A lone histidine stood out among the tyrosines, glutamates and lysines of a largely helical site on the target, an Ltp family lipoprotein from Enterococcus faecalis. The binder was a 63-residue miniprotein. All structures and shifts in binding described here were computed, and none was measured.

Target sequence: MEYTNAKIKAEEYINHSSFSKISLYKQLQYEKFSDEAANFAVENISTNWNKQAVNKAKEYMESMDISKEKLKDQLLYEGFTDSEITYALNNI

Starting binder: METYWYNFISKYPDGLFVPIVLRRDGELSEAEVAALVPPEATEYVVIVRDENAKPLKVYRAER

Here is the predicted structure of the unmutated complex.
């Protein structure tokens, strides 16, 4: 199993966009990594998931006309946790 | 061959945004970018970046 390759791919995605842990896991499944390798990658990648939520929220606010209430619903849809969403809304 | 990253933000009629991230070897034309946006989307933004994540251009449209 290529656990290290899944982590390297996850890092590549994080360097070019912002993801929740769940959405990054789904991206790795799309790349045909096994469930075990994708889980290893997202559990072992060195990233700040709170900061990922902040960056995704800023992306929506800068790119689209979105209310804070809709932004909360959007981040939940994308798989961010309640604590990550609370953090993001307090830091934008 | 150069690598390009495409960050799609597509807005659906119900107000939901659907993010898509694509990597390509070789730059897509504007028409090719538009063709990759889900047909249900009423509005989109696509940010194009190089391999170092440097933003190169932005496509924006409503339809």
């Amino acid at each position: 199993m290529e656990y290290t390759n899944a982590k390297i791919k996850a890092e590549e995605y994080i360097n070019h966009s912002s993801f929740s842990k769940i959405s990054l896991y789904k991206q790795l499944q799309y790349e045909k990594f096994s469930d075990e390798a994708a889980n290893f990658a997202v559990e072992n990648i060195s990233t700040n998931w709170n900061k990922q939520a902040v960056n995704k929220a800023k992306e929506y606010m800068e790119s689209m006309d979105i209310s804070k209430e809709k932004l909360k619903d959007q981040l939940l849809y994308e798989g961010f946790t309640d604590s990550e969403i609370t953090y993001a809304l307090n830091n934008i | 061959m150069e690598t390009y990253w495409y960050n799609f933000i597509s807005k659906y009629p119900d107000g939901l945004f659907v993010p898509i991230v694509l990597r390509r070897d070789g730059e897509l034309s504007e028409a090719e970018v538009a063709a990759l946006v889900p047909p249900e989307a009423t509005e989109y933004v696509v940010i194009v970046r190089d391999e170092n994540a440097k933003p190169l251009k932005v496509y924006r449209a409503e339809r």

The binder faced the site with four strands and their loops. Each mutant was compared with the parent sequence, meaning the best design up to that point.

## Mutant 1

The Ile9Thr/Asp14Glu/Leu16Ile variant was predicted to bind less strongly than the parent sequence. On the first strand, Ile9 had packed against target Glu59, Tyr60 and Met64, whereas the smaller, more polar threonine reached only the last two. In the loop, Glu14 lost a faint contact with target Lys70, and Ile16 stayed on target Tyr77. Binder Val21 gained a backbone hydrogen bond to target Gln27. Thinner packing at position 9 may have contributed to the decline.

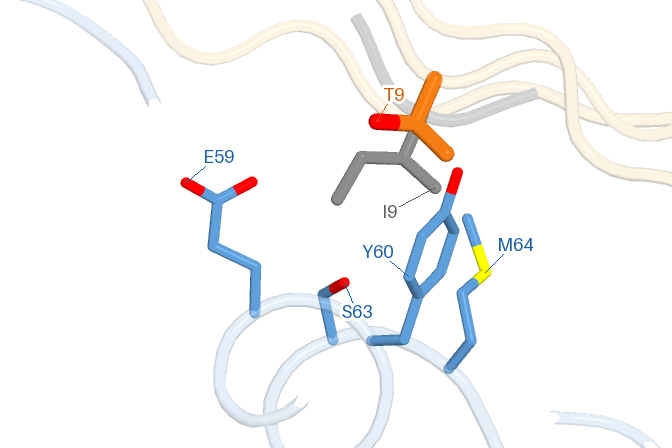
Ile9Thr near target Glu59, Tyr60, Ser63 and Met64, with the old side chain gray, the new one orange and target residues blue. Here and below, any dashes link polar atoms that lie close in one sampled model; the text follows the consensus of the predictions, so the two can differ.

## Mutant 2

For Phe17Met, computed affinity rose. This loop residue kept its packing on target Tyr60, Met64 and Ile66 and its backbone hydrogen bond to target Gln74, although it stopped packing on that glutamine. Flexible methionine may have fitted the hydrophobic patch more comfortably than a rigid ring. The change was carried forward.

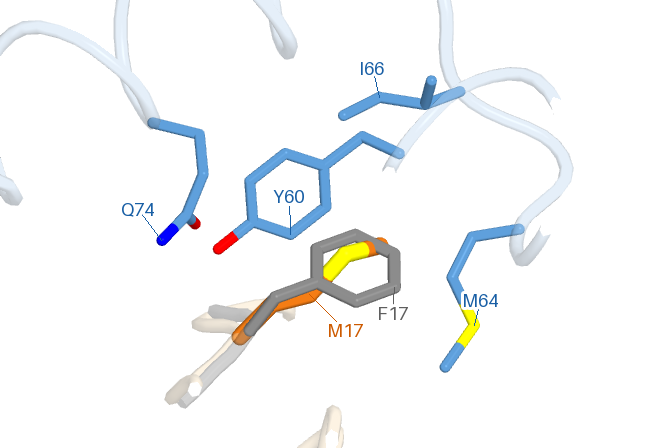
Phe17Met with target Tyr60, Met64, Ile66 and Gln74.

## Mutant 3

Ile20Ala/Arg49Asn boosted predicted affinity. Position 20, on the second strand, had no lasting target contact in either form, and position 49, on the third, only grazed target His16. Elsewhere, binder Asn7 gained a hydrogen bond to target Ser17, and binder Met17 packed on target Gln74, so the benefit may have been indirect. Both changes entered the parent sequence.

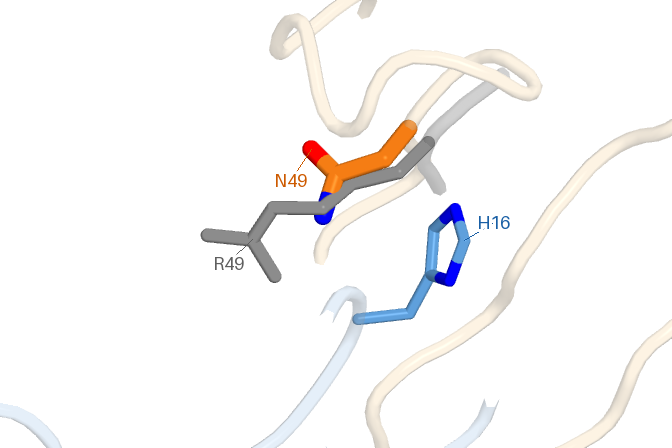
Arg49Asn beside target His16.

## Mutant 4

The binder with Ile9Phe/Pro19Ser/Arg23Gln was comparable to the parent sequence in modelled binding. Phe9 added target Ser63 to its packing partners. Pro19 had rested on target Glu78, while Ser19 hydrogen-bonded to target Lys56, Tyr60 and Glu78. Gln23 traded a salt bridge with target Glu12 for a hydrogen bond to target Lys9. Binder Gly15 and Met17 also lost contacts, so gains and losses may have cancelled. The parent sequence stayed.

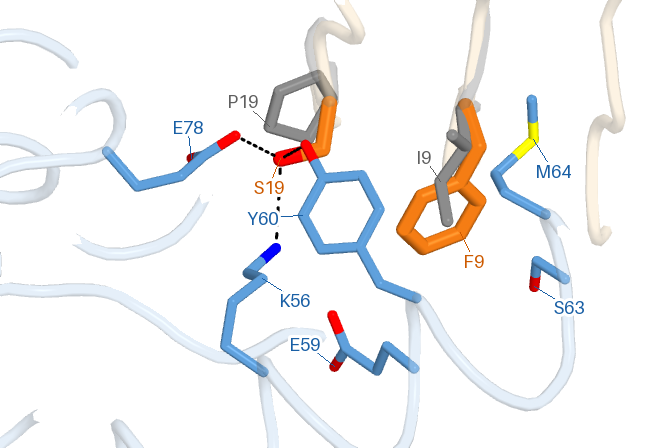
Ile9Phe and Pro19Ser with target Lys56, Glu59, Tyr60, Ser63, Met64 and Glu78.

## Mutant 5

Calculations indicated that Trp5Phe/Lys11Asn/Tyr44Ile strongly disfavored complex formation. No reliable placement of the binder emerged. On the first strand, Trp5 had packed against target Glu12, Tyr13 and His16 and hydrogen-bonded to the histidine, while Lys11 and Tyr44 had merely brushed target Met64. Phenylalanine is smaller and lacks the indole NH, making position 5 the likeliest cause.

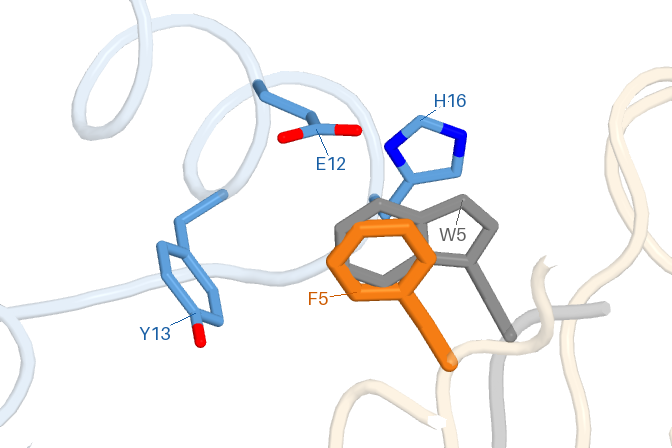
Trp5Phe with target Glu12, Tyr13 and His16.

## Mutant 6

Under Ile9Leu/Leu16Val, expected affinity fell sharply. Leu9 kept target Tyr60 and Met64 but lost Glu59, Val16 remained on target Tyr77, and binder Val21 left target Ser17. Leucine suits a strand less well than β-branched isoleucine, but these modest contact shifts did not account for so large a drop.

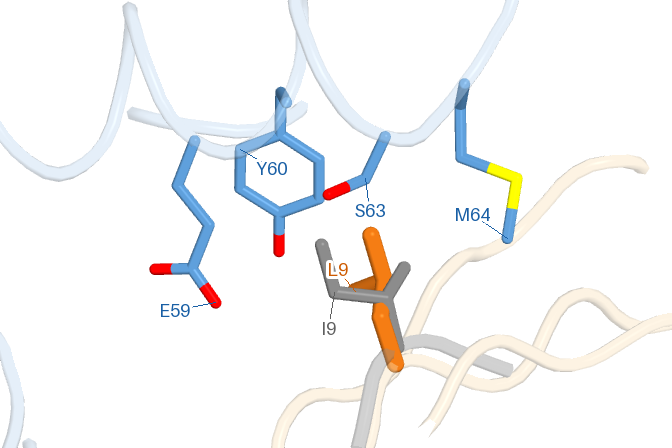
Ile9Leu with target Glu59, Tyr60, Ser63 and Met64.

## Mutant 7

The Leu16Ile variant seemed, in the model, to bind about as strongly as the parent sequence. Either isomer packed on target Tyr77, though binder Met17 lost its packing on target Gln74. The change was not kept. Its neutrality suggested that the first mutant had suffered from its changes at position 9 or 14.

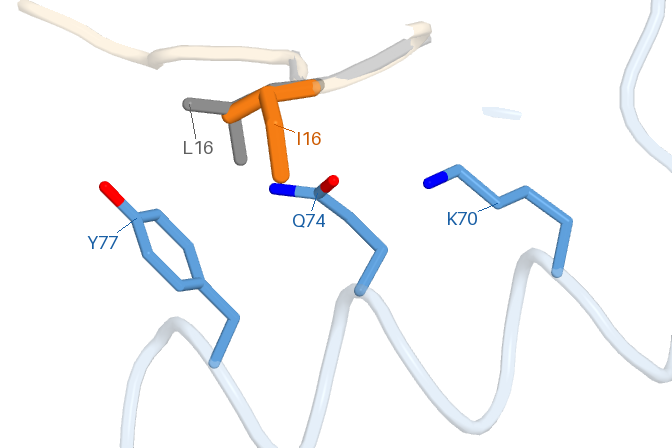
Leu16Ile with target Lys70, Gln74 and Tyr77.

## Mutant 8

For Trp5Asp/Asn49Gly/Arg60Thr, computed affinity was far lower. The complex could not be modelled with confidence. Aspartate replaced a broad ring with a negative charge near target Glu12, a plausible source of repulsion. Arg60, on the fourth strand, had hydrogen-bonded to the backbone of target Ser63, probably beyond threonine's reach. Asn49 had made only slight contact with target His16.

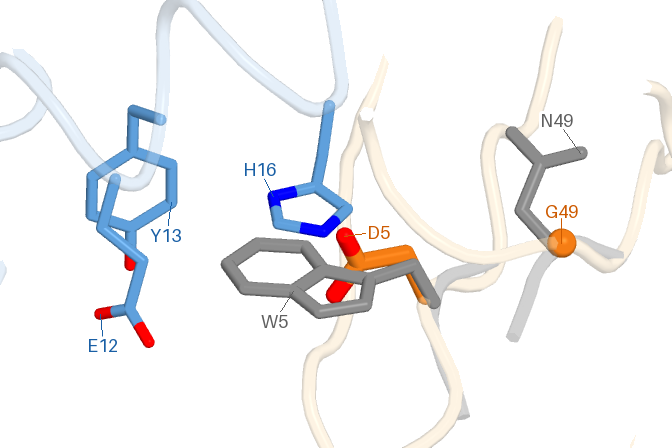
Trp5Asp and Asn49Gly, laid onto the earlier design's pose, with target Glu12, Tyr13 and His16.

## Mutant 9

Leu16Lys/Pro19Ile severely compromised predicted affinity. The binding arrangement became uncertain. Leu16 had lain on target Tyr77, and Pro19, on the second strand, against target Glu78. Either a new charge beside the tyrosine or branched bulk in place of compact proline could have disturbed this edge of the interface.

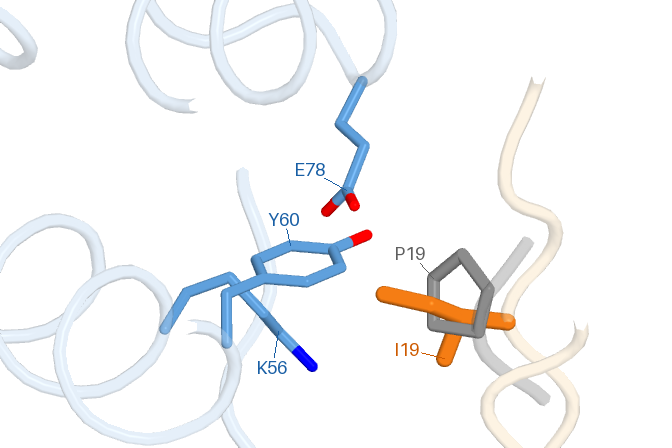
Pro19Ile with target Lys56, Tyr60 and Glu78.

## Mutant 10

The binder with Arg23Tyr/Asn49Arg/Asn52Asp outperformed the parent sequence in modelled binding. On the second strand, Tyr23 gave up the salt bridge to target Glu12 but hydrogen-bonded to target Lys9 and Glu31 and packed on the latter. A tyrosine hydroxyl can both donate and accept, which suits oppositely charged neighbors.

Positions 49 and 52 still only skimmed target His16, but binder Asp50 gained a backbone hydrogen bond to it and Ala53 packed against it. Binder Asn7 and Val21 lost contacts with target Ser17. All three changes were kept, their individual shares unresolved.

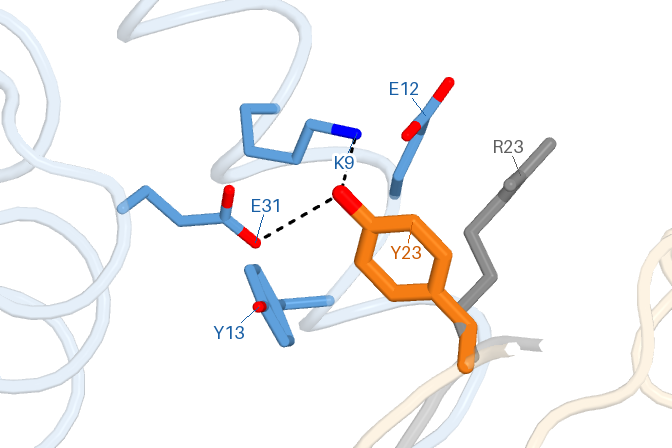
Arg23Tyr with target Lys9, Glu12, Tyr13 and Glu31.

## Mutant 11

Calculations indicated that Trp5Lys/Glu51Thr heavily disfavored complex formation. No trustworthy complex resulted. The loop residue Glu51 had bonded to target His16 through its backbone, which threonine could in principle also do. Lysine could not reproduce the flat indole of Trp5, so suspicion again fell on that position.

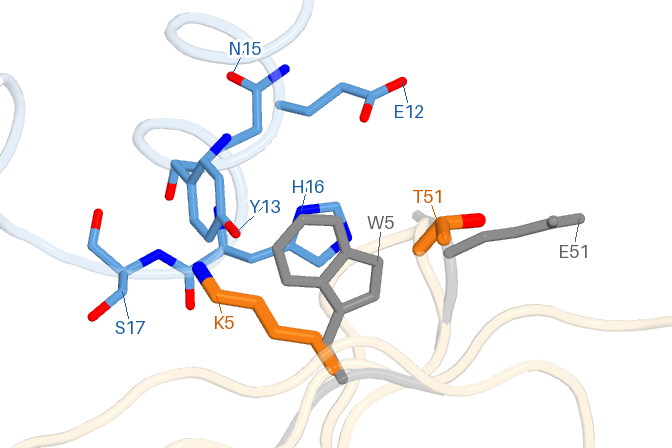
Trp5Lys and Glu51Thr, laid onto the earlier design's pose, with target Glu12, Tyr13, Asn15, His16 and Ser17.

## Mutant 12

Under Val21Thr/Glu43Lys, expected affinity held steady. Val21 had packed on target Tyr13 and Phe19. The similarly shaped threonine kept Tyr13 and exchanged Phe19 for packing and a hydrogen bond with target Ser17, apparently a fair trade. Position 43 lay on target Met64 with either charge, and binder Tyr23 gained packing on target Tyr13. Neither change was adopted.

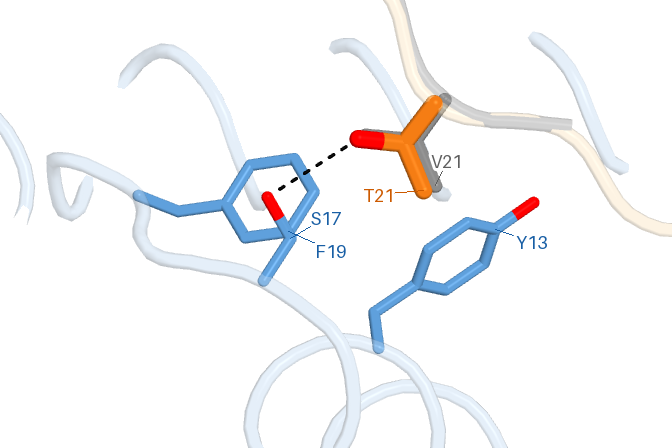
Val21Thr with target Tyr13, Ser17 and Phe19.

## Mutant 13

The Leu16Pro/Arg49Leu/Glu51Lys variant was predicted to bind more strongly than the parent sequence. Leu49 packed on target His16, which arginine had hardly reached. Pro16 stayed on target Tyr77, and Lys51 preserved the backbone bond to target His16. Binder Gly15 lost a backbone bond to target Lys70, and Met17 its packing on target Gln74. Nonpolar cover for the histidine or a stiffer loop may have outweighed these losses. This became the parent sequence.

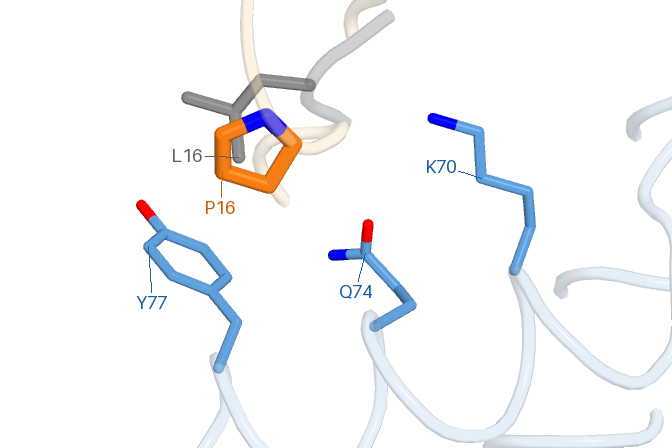
Leu16Pro with target Lys70, Gln74 and Tyr77.

## Mutant 14

For Ala53Lys/Arg60Lys, computed affinity dropped steeply. Ala53 had tucked against target His16, but the longer lysine lay on target Asn15 instead. Lys60 retained the hydrogen bond to the backbone of target Ser63, while binder Tyr23 lost both its bond to and its packing on target Glu31. A bulkier loop may have shifted the binder.

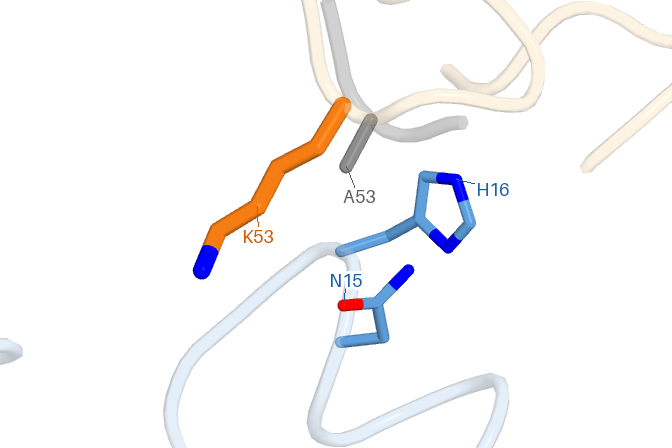
Ala53Lys with target Asn15 and His16.

## Mutant 15

Ile9Ala compromised predicted affinity. Isoleucine had packed on target Tyr60 and Met64, which alanine scarcely reached, and new packing of binder Ala53 on target Asn15 did not compensate. This single change suggested that the patch needed a substantial nonpolar side chain.

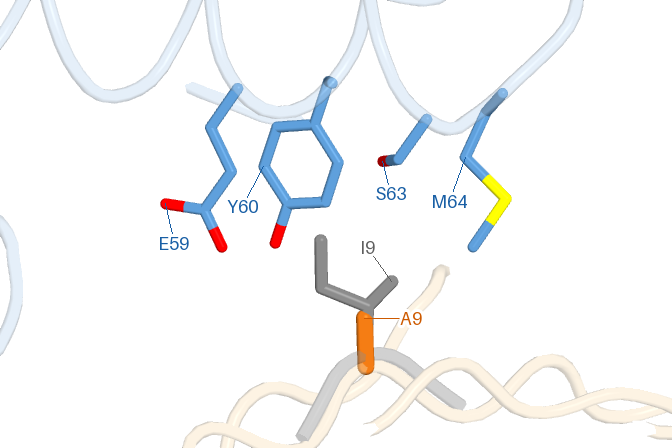
Ile9Ala with target Glu59, Tyr60, Ser63 and Met64.

## Mutant 16

The binder with Glu43Pro was far weaker than the parent sequence in modelled binding. Both residues only brushed target Met64, yet binder Met17 lost packing on target Ile66, and Tyr23 on target Glu31. Proline lacks a backbone NH and may have distorted the third strand, with effects across the interface.

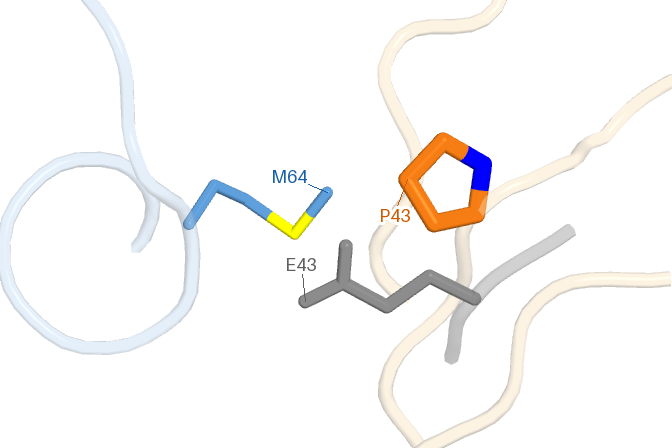
Glu43Pro beside target Met64.

## Mutant 17

Calculations indicated that Pro19His/Ala53Gln/Arg60Thr greatly disfavored complex formation. The binder could not be placed reliably. Larger side chains replaced Pro19 against target Glu78 and Ala53 against target His16, while threonine shortened the residue that had reached target Ser63. Crowding, lost reach or both could have been responsible.

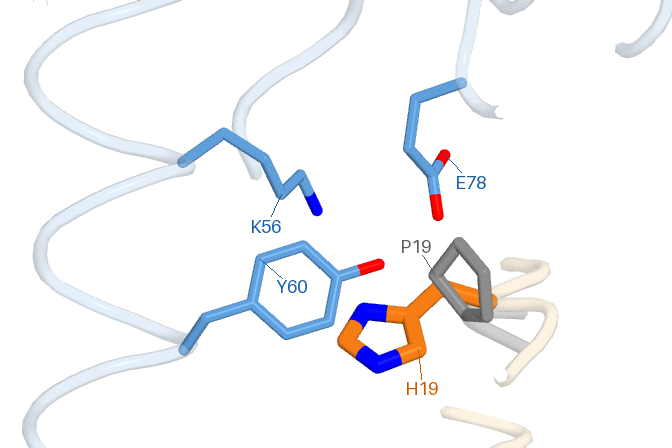
Pro19His with target Lys56, Tyr60 and Glu78.

## Mutant 18

Under Val45Phe/Lys51Tyr/Ala53Thr, expected affinity went down markedly. On the third strand, Val45 had packed on target Ser63 and Met64, but phenylalanine kept only Ser63. Tyr51 maintained the backbone bond to target His16, and Thr53 touched both that histidine and target Asn15. Extra bulk at position 45 or 53 may have spoiled a close fit.

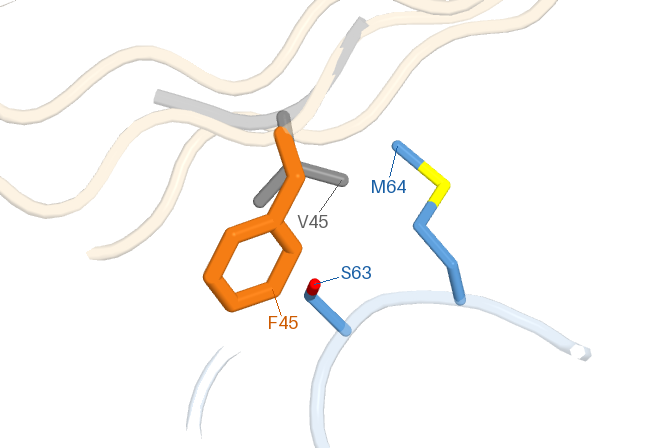
Val45Phe with target Ser63 and Met64.

## Mutant 19

The Val21Phe/Tyr23Phe/Glu43Ser variant was predicted to bind far less strongly than the parent sequence. Phe21 added target Ser17 and Gln27 to its contacts, and binder Ala53 picked up target Asn15. However, Phe23, lacking the hydroxyl, lost the hydrogen bonds and close packing with target Lys9 and Glu31, and Ser43 no longer brushed target Met64. The missing bonds or crowding by Phe21 may explain the fall.

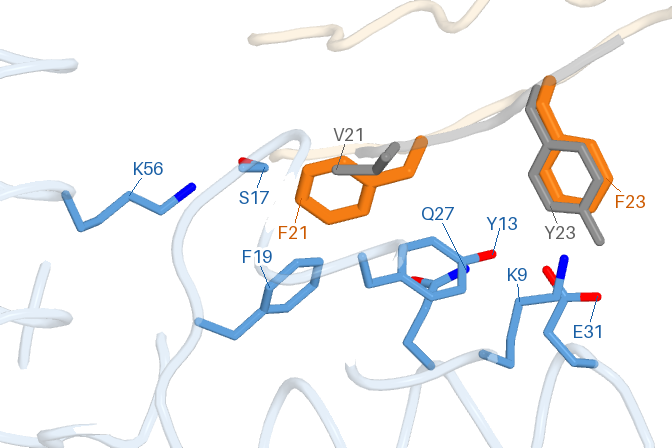
Val21Phe and Tyr23Phe with target Lys9, Tyr13, Ser17, Phe19, Gln27, Glu31 and Lys56.

## What the predictions favored

Mutant 13 was the best design overall, with a confidently modelled interface and far better predicted binding than the start. It carried Leu16Pro/Phe17Met/Ile20Ala/Arg23Tyr/Arg49Leu/Glu51Lys/Asn52Asp.

Final binder: METYWYNFISKYPDGPMVPAVLYRDGELSEAEVAALVPPEATEYVVIVLDKDAKPLKVYRAER

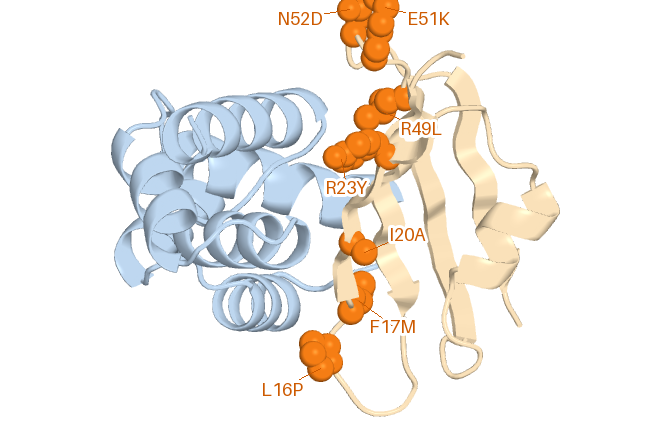
The final complex, with the target pale blue, the binder pale orange and side chains that differ from the start as orange spheres.

The predictions favored enclosing target His16 with binder Trp5, nonpolar Leu49 and small Ala53, supported by Asn7 bonding to its backbone and by the backbones of binder residues 50 and 51. Around target Tyr60 and Met64, they favored a sizeable hydrophobic residue such as Ile9, flexible Met17 and compact Val45. The preferred binder also set Pro16 on target Tyr77, Pro19 on target Glu78, a small branched residue at position 21 on target Tyr13, the Tyr23 hydroxyl between target Lys9 and Glu31, and a long basic residue at position 60 toward target Ser63.

Single changes argued against alanine at binder position 9 and proline at 43. On the less direct evidence of combined changes, the predictions also discouraged replacing Trp5, enlarging residues 19, 21, 45 or 53, shortening residue 60 to threonine, and removing the Tyr23 hydroxyl.